A surface that mixes greasy side chains with polar loops poses a chemical problem: a binder must bury the former without leaving the latter short of hydrogen-bond partners. Our site, on the putative S-adenosyl-L-methionine-dependent methyltransferase TehB from Pseudomonadota, is such a surface. The structures and effects that follow all come from computer predictions of the interface, not from measurement.

Target sequence: MNKATYFNEKYGMTVTHSAVVATVEEHGVKPTTALDLGCGQGRNALYLALNGFDVTACDYNPSGVSQLADLAAHENLPMNTLTYDMNQAQIQGEYGLMVATVVFMFLQRERVPAILADMQAHTVSGGYNLIVSAMDTADYPCHMPFSFTFKENELREYYADWEMVEYREEIGSMHARDANGNPVQLKFVTMLARKP

Starting nanobody: QVQLQESGGGLVQAGDSLRLSCAASGRSIEDLLMGWFRQAPGKEREFVAASKLIDFYADSVKGRFTISRNNAKNTVYLQMNSLKPEDTAVYYCVAIDISGFDGDPTPSIIDYWGQGTQVTVSS

Modelled complex:
Amino acid sequence: MNKATYFNEKYGMTVTHSAVVATVEEHGVKPTTALDLGCGQGRNALYLALNGFDVTACDYNPSGVSQLADLAAHENLPMNTLTYDMNQAQIQGEYGLMVATVVFMFLQRERVPAILADMQAHTVSGGYNLIVSAMDTADYPCHMPFSFTFKENELREYYADWEMVEYREEIGSMHARDANGNPVQLKFVTMLARKP
Amino acid sequence: QVQLQESGGGLVQAGDSLRLSCAASGRSIEDLLMGWFRQAPGKEREFVAASKLIDFYADSVKGRFTISRNNAKNTVYLQMNSLKPEDTAVYYCVAIDISGFDGDPTPSIIDYWGQGTQVTVSS
């Protein structure tokens, strides 16, 4: 069984984010307790569960959380699921890996410092945070109606005392077109950081 | 594929209220960032309101406009109170899906737009 493609092939689900696959398969992060913040339909949570992680998956949308729980049960994959609003910054428990892909853009800007501090505080020593999010930079301003975006180097600065296992700020393209017919471009940050 | 159909525009007087609707088909709006933009004659399209985890607004409409949704009807609304002539514009519903990070190192963001509905506020 190819764990990176299993749910895509069987159920037509969105593939696991490449940064999550790289965390396990390239950087060699071993199974541990994992929290998937903003899990959606579970493209990352299900992959981690297949790889033997003790997964808690949470999202603010109770319908999506319920559907993920049903699928995990159908596949005999142990998984904890719950409804959780990240703006609360009140994570319960301690985790060896936290994943937040493509979720920070929907959070309350004023809460983001507390959210990141809460994530850091509830990560075990030697554990990891993996974050992927949209940016708003001088060279690539963000015109999408996101409530929050990272500035250049901002995420790195929040994790200044952590080991940067992976850090990239990369240009991406949208289907949307500007007035000249060119794809609208936007930067994304990808960070895998290890807690001392 | 998401299709959006706006309704509820019209001609009103300054101080009046108007409620716009945006019916979505093809996908559930529950996992989408839903929003409204507007474009006045001779001006660029500008942000009005958006909703996913939180609702947030352009400063020019804050306190007067309210975005809401009914997931069972797959519909998003814009309640516009205390309308001013400067609110005159074509209003566009937008849905944004960023779940398309499918293992491709380049992120994909897909936005869907309605055809727009005219709101005209006379003095």
């Amino acid at each position: 069984m190819n764990k990176a493609t299993y749910f895509n092939e069987k159920y037509g689900m969105t593939v696991t984010h490449s940064a999550v696959v790289a965390t396990v398969e390239e950087h060699g992060v071993k199974p541990t307790t994992a929290l998937d913040l903003g899990c959606g339909q579970g493209r990352n949570a299900l992959y981690l569960a297949l790889n033997g992680f003790d997964v808690t998956a949470c999202d603010y949308n109770p319908s999506g959380v319920s559907q993920l729980a049903d699928l995990a049960a159908h596949e005999n994959l142990p998984m904890n699921t719950l409804t959780y609003d990240m703006n609360q910054a009140q994570i319960q428990g301690e985790y060896g890996l936290m994943v937040a892909t493509v979720v920070f853009m929907f959070l309350q800007r004023e809460r983001v410092p507390a959210i990141l501090a809460d994530m850091q505080a509830h990560t075990v020593s030697g554990g990891y945070n993996l974050i992927v999010s949209a940016m708003d930079t001088a060279d690539y301003p963000c015109h999408m109606p996101f409530s929050f975006t990272f500035k250049e180097n901002e995420l790195r600065e929040y994790y200044a005392d952590w080991e940067m296992v992976e850090y990239r700020e990369e240009i991406g393209s949208m289907h949307a077109r500007d007035a000249n017919g060119n794809p609208v471009q936007l930067k994304f940050v990808t960070m895998l950081a290890r807690k001392p | 594929q998401v299709q959006l159909q706006e309704s509820g525009g019209g001609l009103v007087q300054a101080g009046d209220s108007l409620r716009l609707s945006c019916a979505a088909s093809g996908r559930s709006i529950e996992d989408l960032l839903m929003g409204w933009f507007r474009q006045a004659p001779g001006k660029e399209r500008e942000f009005v309101a958006a909703s996913k985890l939180i609702d947030f607004y352009a400063d020019s409409v804050k306190g007067r406009f309210t975005i809401s949704r009914n997931n069972a009807k797959n519909t998003v609304y814009l309640q516009m109170n205390s309308l001013k002539p400067e609110d005159t514009a074509v209003y566009y519903c937008v849905a944004i899906d960023i779940s398309g990070f499918d293992g491709d190192p380049t992120p994909s963001i897909i936005d869907y737009w309605g055809q727009g509905t005219q709101v005209t506020v006379s003095s």

Numbering runs sequentially along each chain, rather than by an antibody scheme. Mutations are always in the nanobody, whose binding loops are CDR1, CDR2 and CDR3. Each design is built on, and compared with, the working design, the best so far.

## Design 1

Leu53 in CDR2 rests against target Tyr60 and Phe106, and Thr106 in CDR3 against target Gly172. What do Leu53→Met and Thr106→Asp do?

Result: A large predicted gain, and both mutations enter the working design. Met53 keeps the aromatic contacts and also reaches target Leu107, while Asp106 has no stable partner. Nanobody Glu30 and Asp102 gain hydrogen bonds. Methionine's longer, flexible chain may fit better, though neither mutation is tested alone.

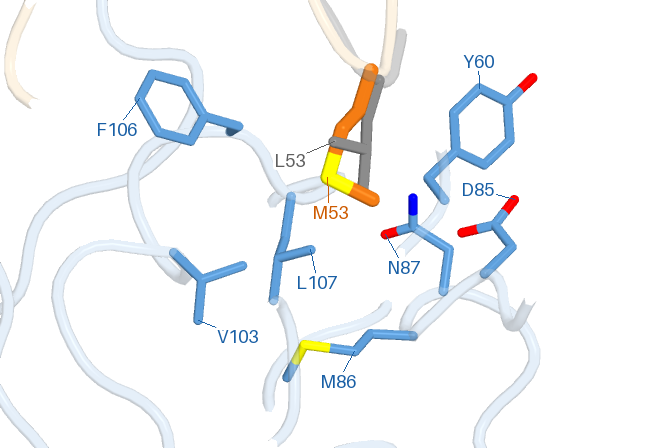
Leu53→Met near target Tyr60, Phe106 and Leu107, with the old side chain gray, the new one orange and target residues blue. The close-ups each come from a single predicted structure, whose polar contacts are dashed; the description keeps to bonds found in a majority of the models.

## Design 2

Met53 lies on target Tyr60, Phe106 and Leu107; Ile98 in CDR3 meets target Val102 and Phe106. How do Met53→Gly and Ile98→Met fare?

Result: Predicted affinity is far lower. Met98 adds target Phe146, but Gly53 offers only a backbone hydrogen bond to target Tyr60. Lost hydrophobic packing is a plausible cause.

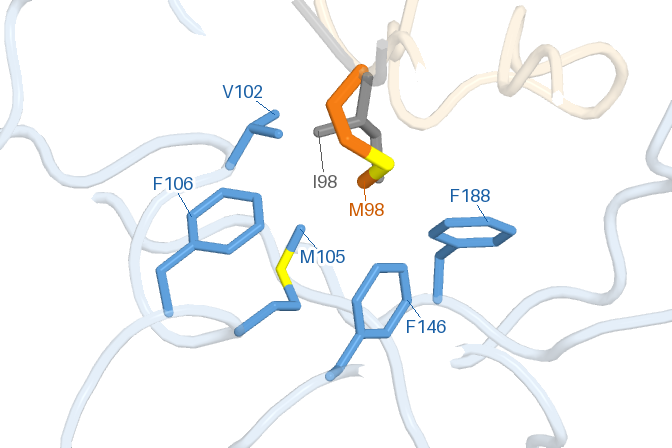
Ile98→Met among target Val102, Met105, Phe106 and Phe146.

## Design 3

Phe56 in CDR2 contacts target Phe146 and Ser147, and Ile98 still meets target Val102 and Phe106. What follows from Phe56→Ile and Ile98→Thr?

Result: The pair outperforms the working design in silico and is carried forward. Ile56 keeps only target Ser147, while Thr98 nestles against target Met105, Phe106 and Phe146. Smaller side chains may let the loops settle around this hydrophobic patch.

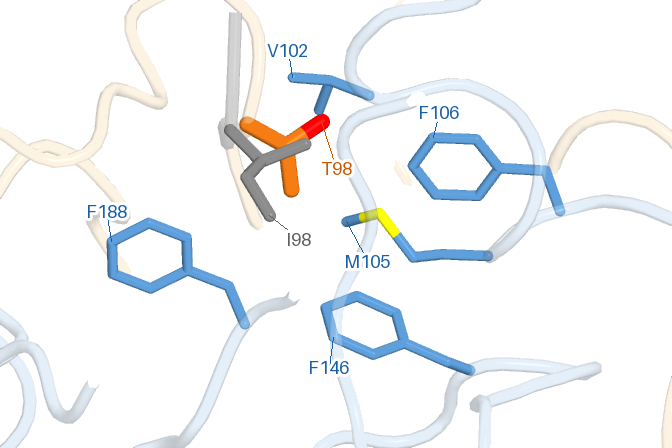
Ile98→Thr beside target Met105, Phe106 and Phe146.

## Design 4

Asp31 in CDR1 hydrogen-bonds to target Asn61. Phe101 in CDR3 touches target Val102 and Phe188, its backbone bonding to target Arg43. What about Asp31→Asn with Phe101→Tyr?

Result: Predicted affinity is essentially unchanged, so the working design stands. Both replacements preserve those interactions, and Tyr101 adds target Gly172. Position 31 apparently needs no charge to make its bond.

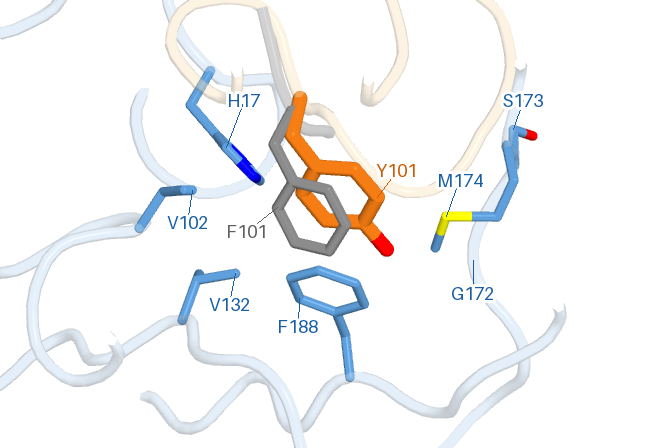
Phe101→Tyr near target Val102, Gly172 and Phe188.

## Design 5

Lys52 in CDR2 leans on target Phe106 and makes a backbone hydrogen bond with target Tyr60; Ser99 in CDR3 makes one with target Arg43. Where do Lys52→Phe and Ser99→Asn lead?

Result: To a large predicted loss. Phe52 retains the packing, but both bonds disappear, and nanobody Glu30 leaves target Asn61. The bulkier residues may disturb the loop geometry these bonds require.

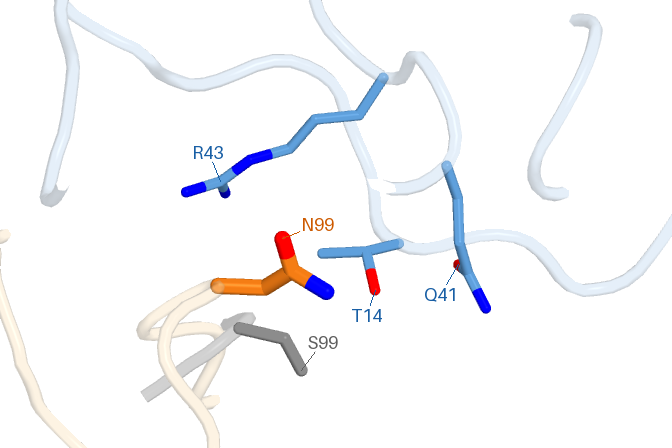
Ser99→Asn near target Thr14, Gln41 and Arg43.

## Design 6

In CDR3, Asp102 touches target His17 and hydrogen-bonds to target Ser18, while Pro107 touches target Ser173. What happens with Asp102→Lys and Pro107→Arg?

Result: The prediction hardly moves, and neither is kept. Both new residues make little contact, and nanobody Phe101 loses its partners. However, nanobody Pro105 now bonds to target Arg43, and nanobody Asp106 to target Ser18, so the loop seems to compensate by rearranging.

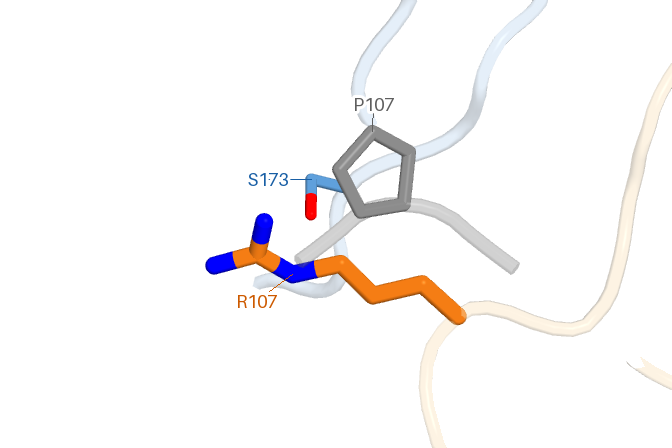
Pro107→Arg near target Ser173, with the old binder laid onto the new pose.

## Design 7

Met53 covers target Tyr60, Phe106 and Leu107, and Thr98 meets target Met105, Phe106 and Phe146. How do Met53→Gly and Thr98→Met compare in this background?

Result: The design underperforms badly in silico. Gly53 again trades packing for a backbone bond, Met98 swaps target Met105 for Val102, and nanobody Lys52 loses its bond to target Tyr60. Because this is the same pairing as in design 2, we still cannot divide the blame.

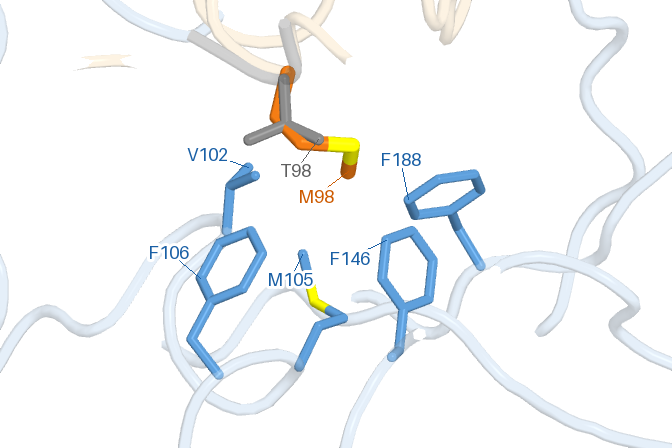
Thr98→Met among target Val102, Met105, Phe106 and Phe146.

## Design 8

Asp31 bonds to target Asn61, and Ile54 in CDR2 sits against target Gln108 and Ser147. What is the effect of Asp31→Thr and Ile54→Tyr?

Result: Predicted affinity is lower. Tyr54 adds hydrogen bonding to the target backbone at Leu107 and Gln108, but Thr31 only grazes target Asn61. The lost bond, or the cost of accommodating a ring, may outweigh the additions.

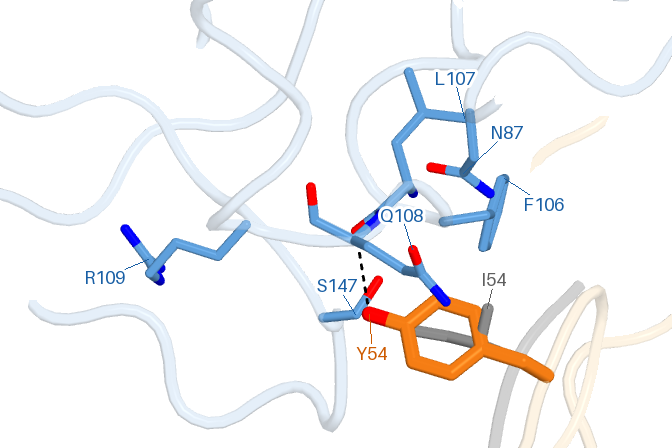
Ile54→Tyr beside target Leu107, Gln108 and Ser147.

## Design 9

Leu33 in CDR1 contacts target Phe106, Pro145 and Phe146; Ala50 in CDR2, target Pro145; and Ile54, target Gln108 and Ser147. Ile109 in CDR3 lies on target Met174 and pairs backbones with target His175. What comes of Leu33→Trp, Ala50→Arg, Ile54→Lys and Ile109→Leu?

Result: A large predicted loss, with no reliable placement of the nanobody. Crowding around target Pro145 is conceivable, but there are no dependable contacts to check.

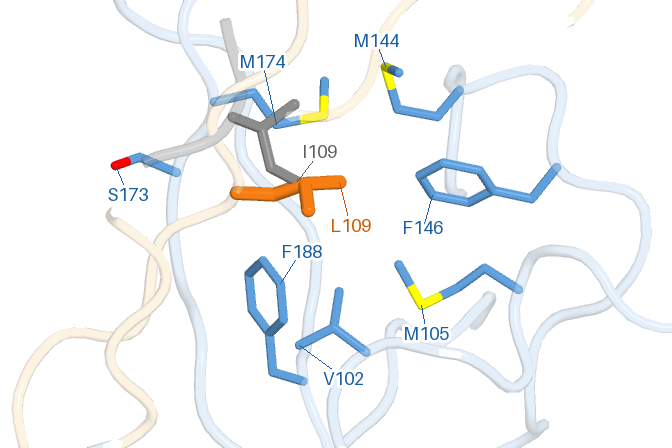
Ile109→Leu with target Met144, Phe146, Met174 and Phe188.

## Design 10

Asp31 bonds to target Asn61, Ile54 touches target Gln108 and Ser147, and Ile56 shares that serine. Gly103 in CDR3 skims target His17 and Phe188. What do Asp31→Ala, Ile54→Met, Ile56→Phe and Gly103→Asp bring?

Result: Much lower predicted affinity. Met54 keeps its partners and Phe56 adds some, but nanobody positions 30 and 31 both stop bonding to target Asn61, a likely cost. Asp103 forms a salt bridge with target Arg168, perhaps offset by repulsion from target Glu170.

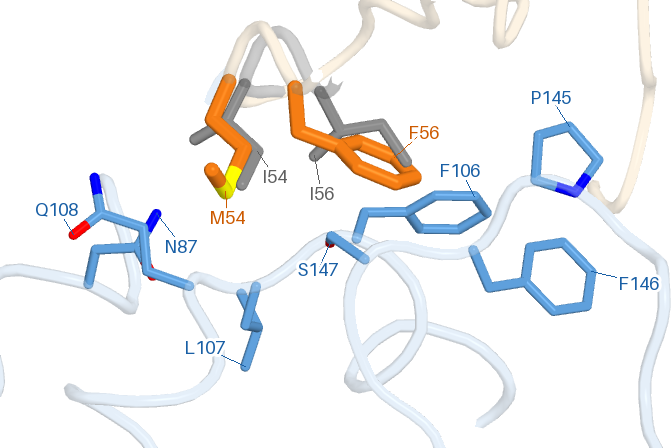
Ile54→Met and Ile56→Phe near target Gln108, Pro145, Phe146 and Ser147.

## Design 11

Ala50 touches target Pro145, while Ile109 meets target Met174 and the backbone of His175. How does the interface respond to Ala50→Asn and Ile109→Glu?

Result: The predicted loss is large, and the pose is too uncertain to interpret. Both mutations put polar groups against nonpolar partners, which could make shedding water costly.

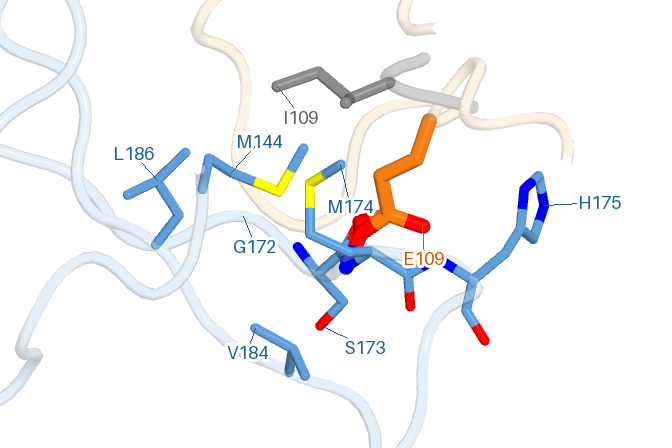
Ile109→Glu near target Met174 and His175.

## Design 12

Leu33 contacts target Phe106, Pro145 and Phe146, and Phe101 target Arg43, Val102 and Phe188. In CDR3, Asp106 has no regular partner and Asp111 touches target Ala176. What should we expect from Leu33→Tyr, Phe101→Leu, Asp106→Ser and Asp111→Tyr?

Result: This design underperforms in silico. Tyr33 bonds to the backbone of target Pro145, Ser106 brushes target His175, and Tyr111 reaches target Met144, Asp178 and Ala179. Yet Leu101 loses the bond to target Arg43, and CDR1 lets go of target Asn61, suggesting an unfavorable shift in pose.

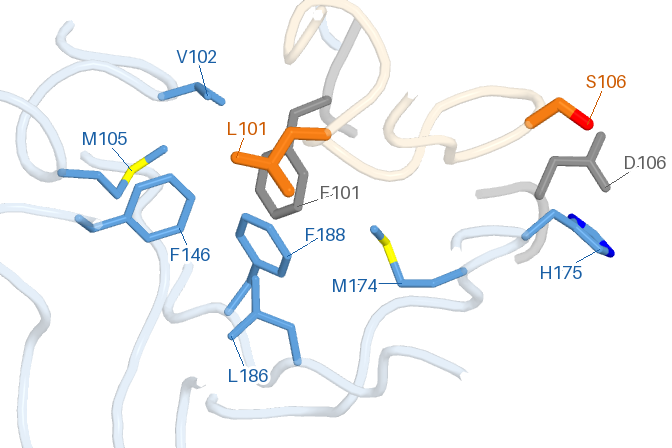
Phe101→Leu and Asp106→Ser with target Val102, Phe146, His175 and Phe188.

## Design 13

Lys52 engages target Tyr60 and Phe106; Thr98, target Met105, Phe106 and Phe146; Phe101, target Arg43, Val102 and Phe188; and Asp102, target His17 and Ser18. What about Lys52→Trp, Thr98→Met, Phe101→Thr and Asp102→Tyr together?

Result: Predicted affinity falls sharply. No trustworthy pose emerges, so contacts cannot tell us which mutation matters.

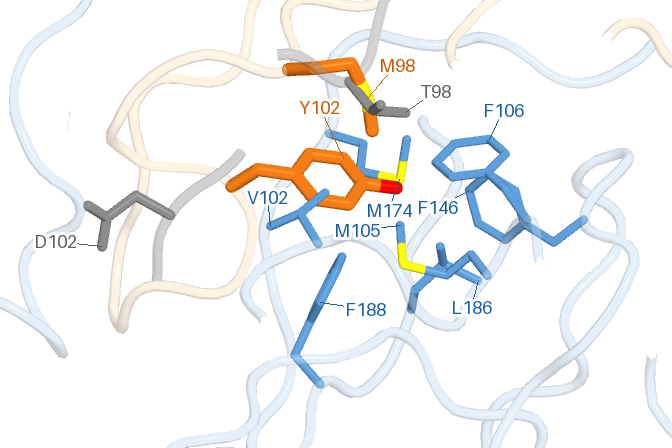
Asp102→Tyr and Thr98→Met with target Val102, Met105, Phe106 and Phe146.

## Design 14

Lys52 and Met53 share target Tyr60 and Phe106, Gly100 in CDR3 skirts target Thr14 and Arg43, and Ile109 holds target Met174 and His175. How do Lys52→Tyr, Met53→Gly, Gly100→Asp and Ile109→Ala perform?

Result: They underperform by a wide margin in silico, leaving the binding mode unresolved. Trimming positions 53 and 109 may remove hydrophobic support from two loops at once.

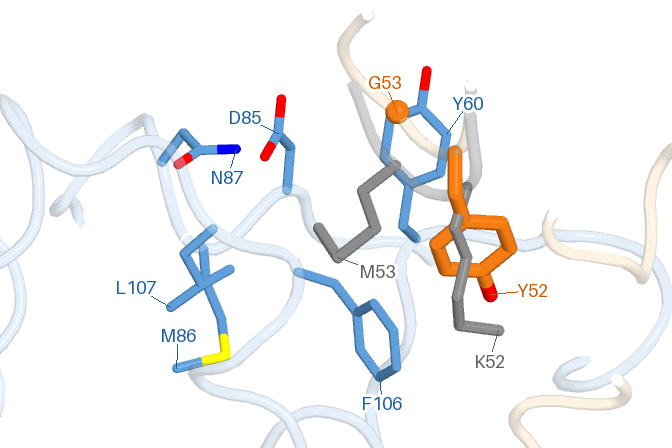
Met53→Gly and Lys52→Tyr near target Tyr60, Phe106 and Leu107.

## Design 15

Pro107 touches target Ser173, and Ile110 in CDR3 touches target His175. What do Pro107→Ile and Ile110→Val change?

Result: Predicted affinity holds level, and the working design stays. Val110 keeps target His175, while Ile107 scarcely meets target Ser173. Neither the proline ring nor the extra carbon at 110 seems essential.

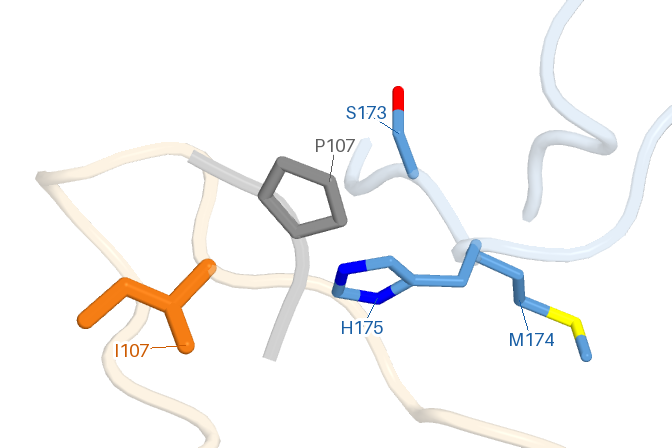
Pro107→Ile near target Ser173, Met174 and His175.

## Design 16

Glu30 in CDR1 packs against and hydrogen-bonds to target Asn61, and Asp111 touches target Ala176. What follows from Glu30→His and Asp111→Phe?

Result: A predicted loss. His30 keeps the contact without the bond. Phe111 spreads onto target Met144, Arg177 and Asp178, while nanobody Phe37 leaves target Pro145. As in design 12, a ring at 111 may pull the nanobody from its seat.

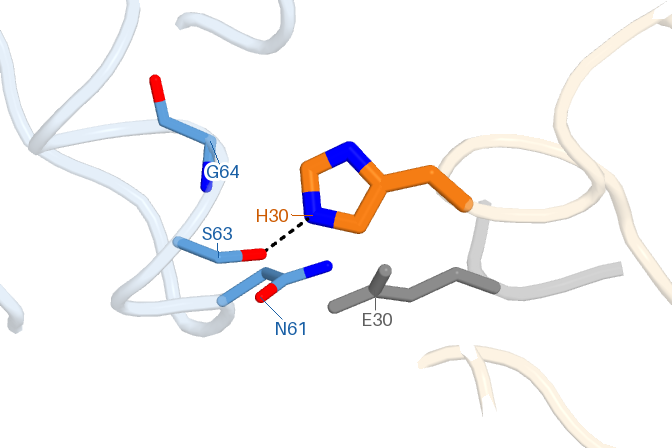
Glu30→His near target Asn61, Ser63 and Gly64.

## Design 17

Ile54 touches target Gln108 and Ser147; Phe101, target Arg43, Val102 and Phe188; and Pro107, target Ser173. Ser108 in CDR3 has no lasting contact. What do Ile54→Val, Phe101→Tyr, Pro107→Arg and Ser108→Gly do?

Result: Predicted affinity is higher, and all four are carried forward. Val54 keeps target Gln108, Tyr101 adds target Gly172 and Ser173, and Arg107 reaches target Val15. Nanobody Gly103 and Asp104 gain backbone hydrogen bonds with target Ser173, as does nanobody Pro105 with target His175. Gly108 makes little contact but may let the loop bend into place. Tyr101 and Arg107 each appear earlier in neutral designs, so Val54, Gly108 or the combination may be responsible.

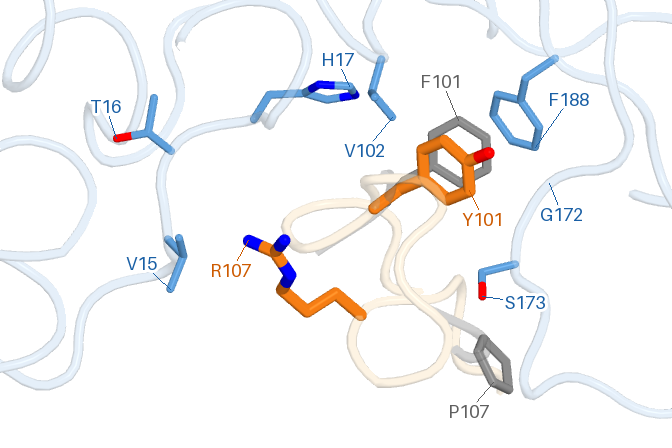
Phe101→Tyr and Pro107→Arg with target Val15, Gly172, Ser173 and Phe188.

## What this target asks of a binder

Design 17 is the best overall, with a confidently modelled interface and a large predicted gain over the start.

Final sequence: QVQLQESGGGLVQAGDSLRLSCAASGRSIEDLLMGWFRQAPGKEREFVAASKMVDIYADSVKGRFTISRNNAKNTVYLQMNSLKPEDTAVYYCVAIDTSGYDGDPDRGIIDYWGQGTQVTVSS

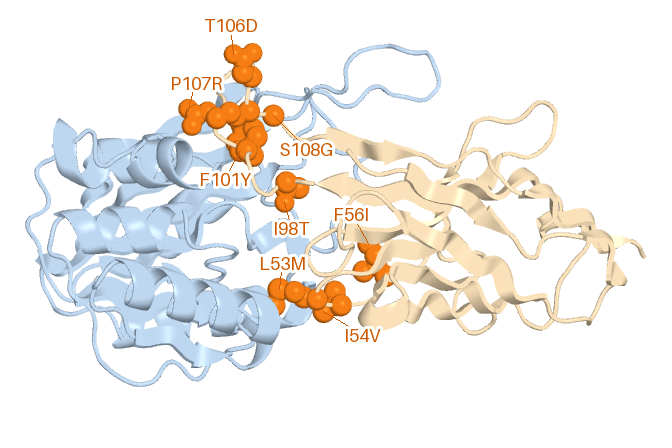
The final complex, target pale blue and nanobody pale orange, with side chains that differ from the start as orange spheres.

The predictions favor close-fitting cover for target Phe106, Pro145 and Phe146: nanobody Leu33, a small Ala50, a flexible hydrophobic Met53, and compact branched residues at 54, 56 and 98. They favor an aromatic at nanobody 101 and isoleucine at 109, against target Phe188 and Met174.

Around these, they favor hydrogen bonds: from nanobody positions 30 and 31 to target Asn61, from nanobody Lys52 and Ser99 to target Tyr60 and Arg43, and from the CDR3 backbone to target Ser173 and His175. Nanobody positions 102, 107 and 110 appear more tolerant.

The predictions disfavor designs with glycine at nanobody 53, methionine at 98, aromatics at 33, 52 or 111, larger polar residues at 50, or replacements for Ile109. All of these come paired with other mutations, so their individual costs remain uncertain. Above all, they disfavor gaining new contacts at the expense of the existing hydrogen bonds to target Asn61.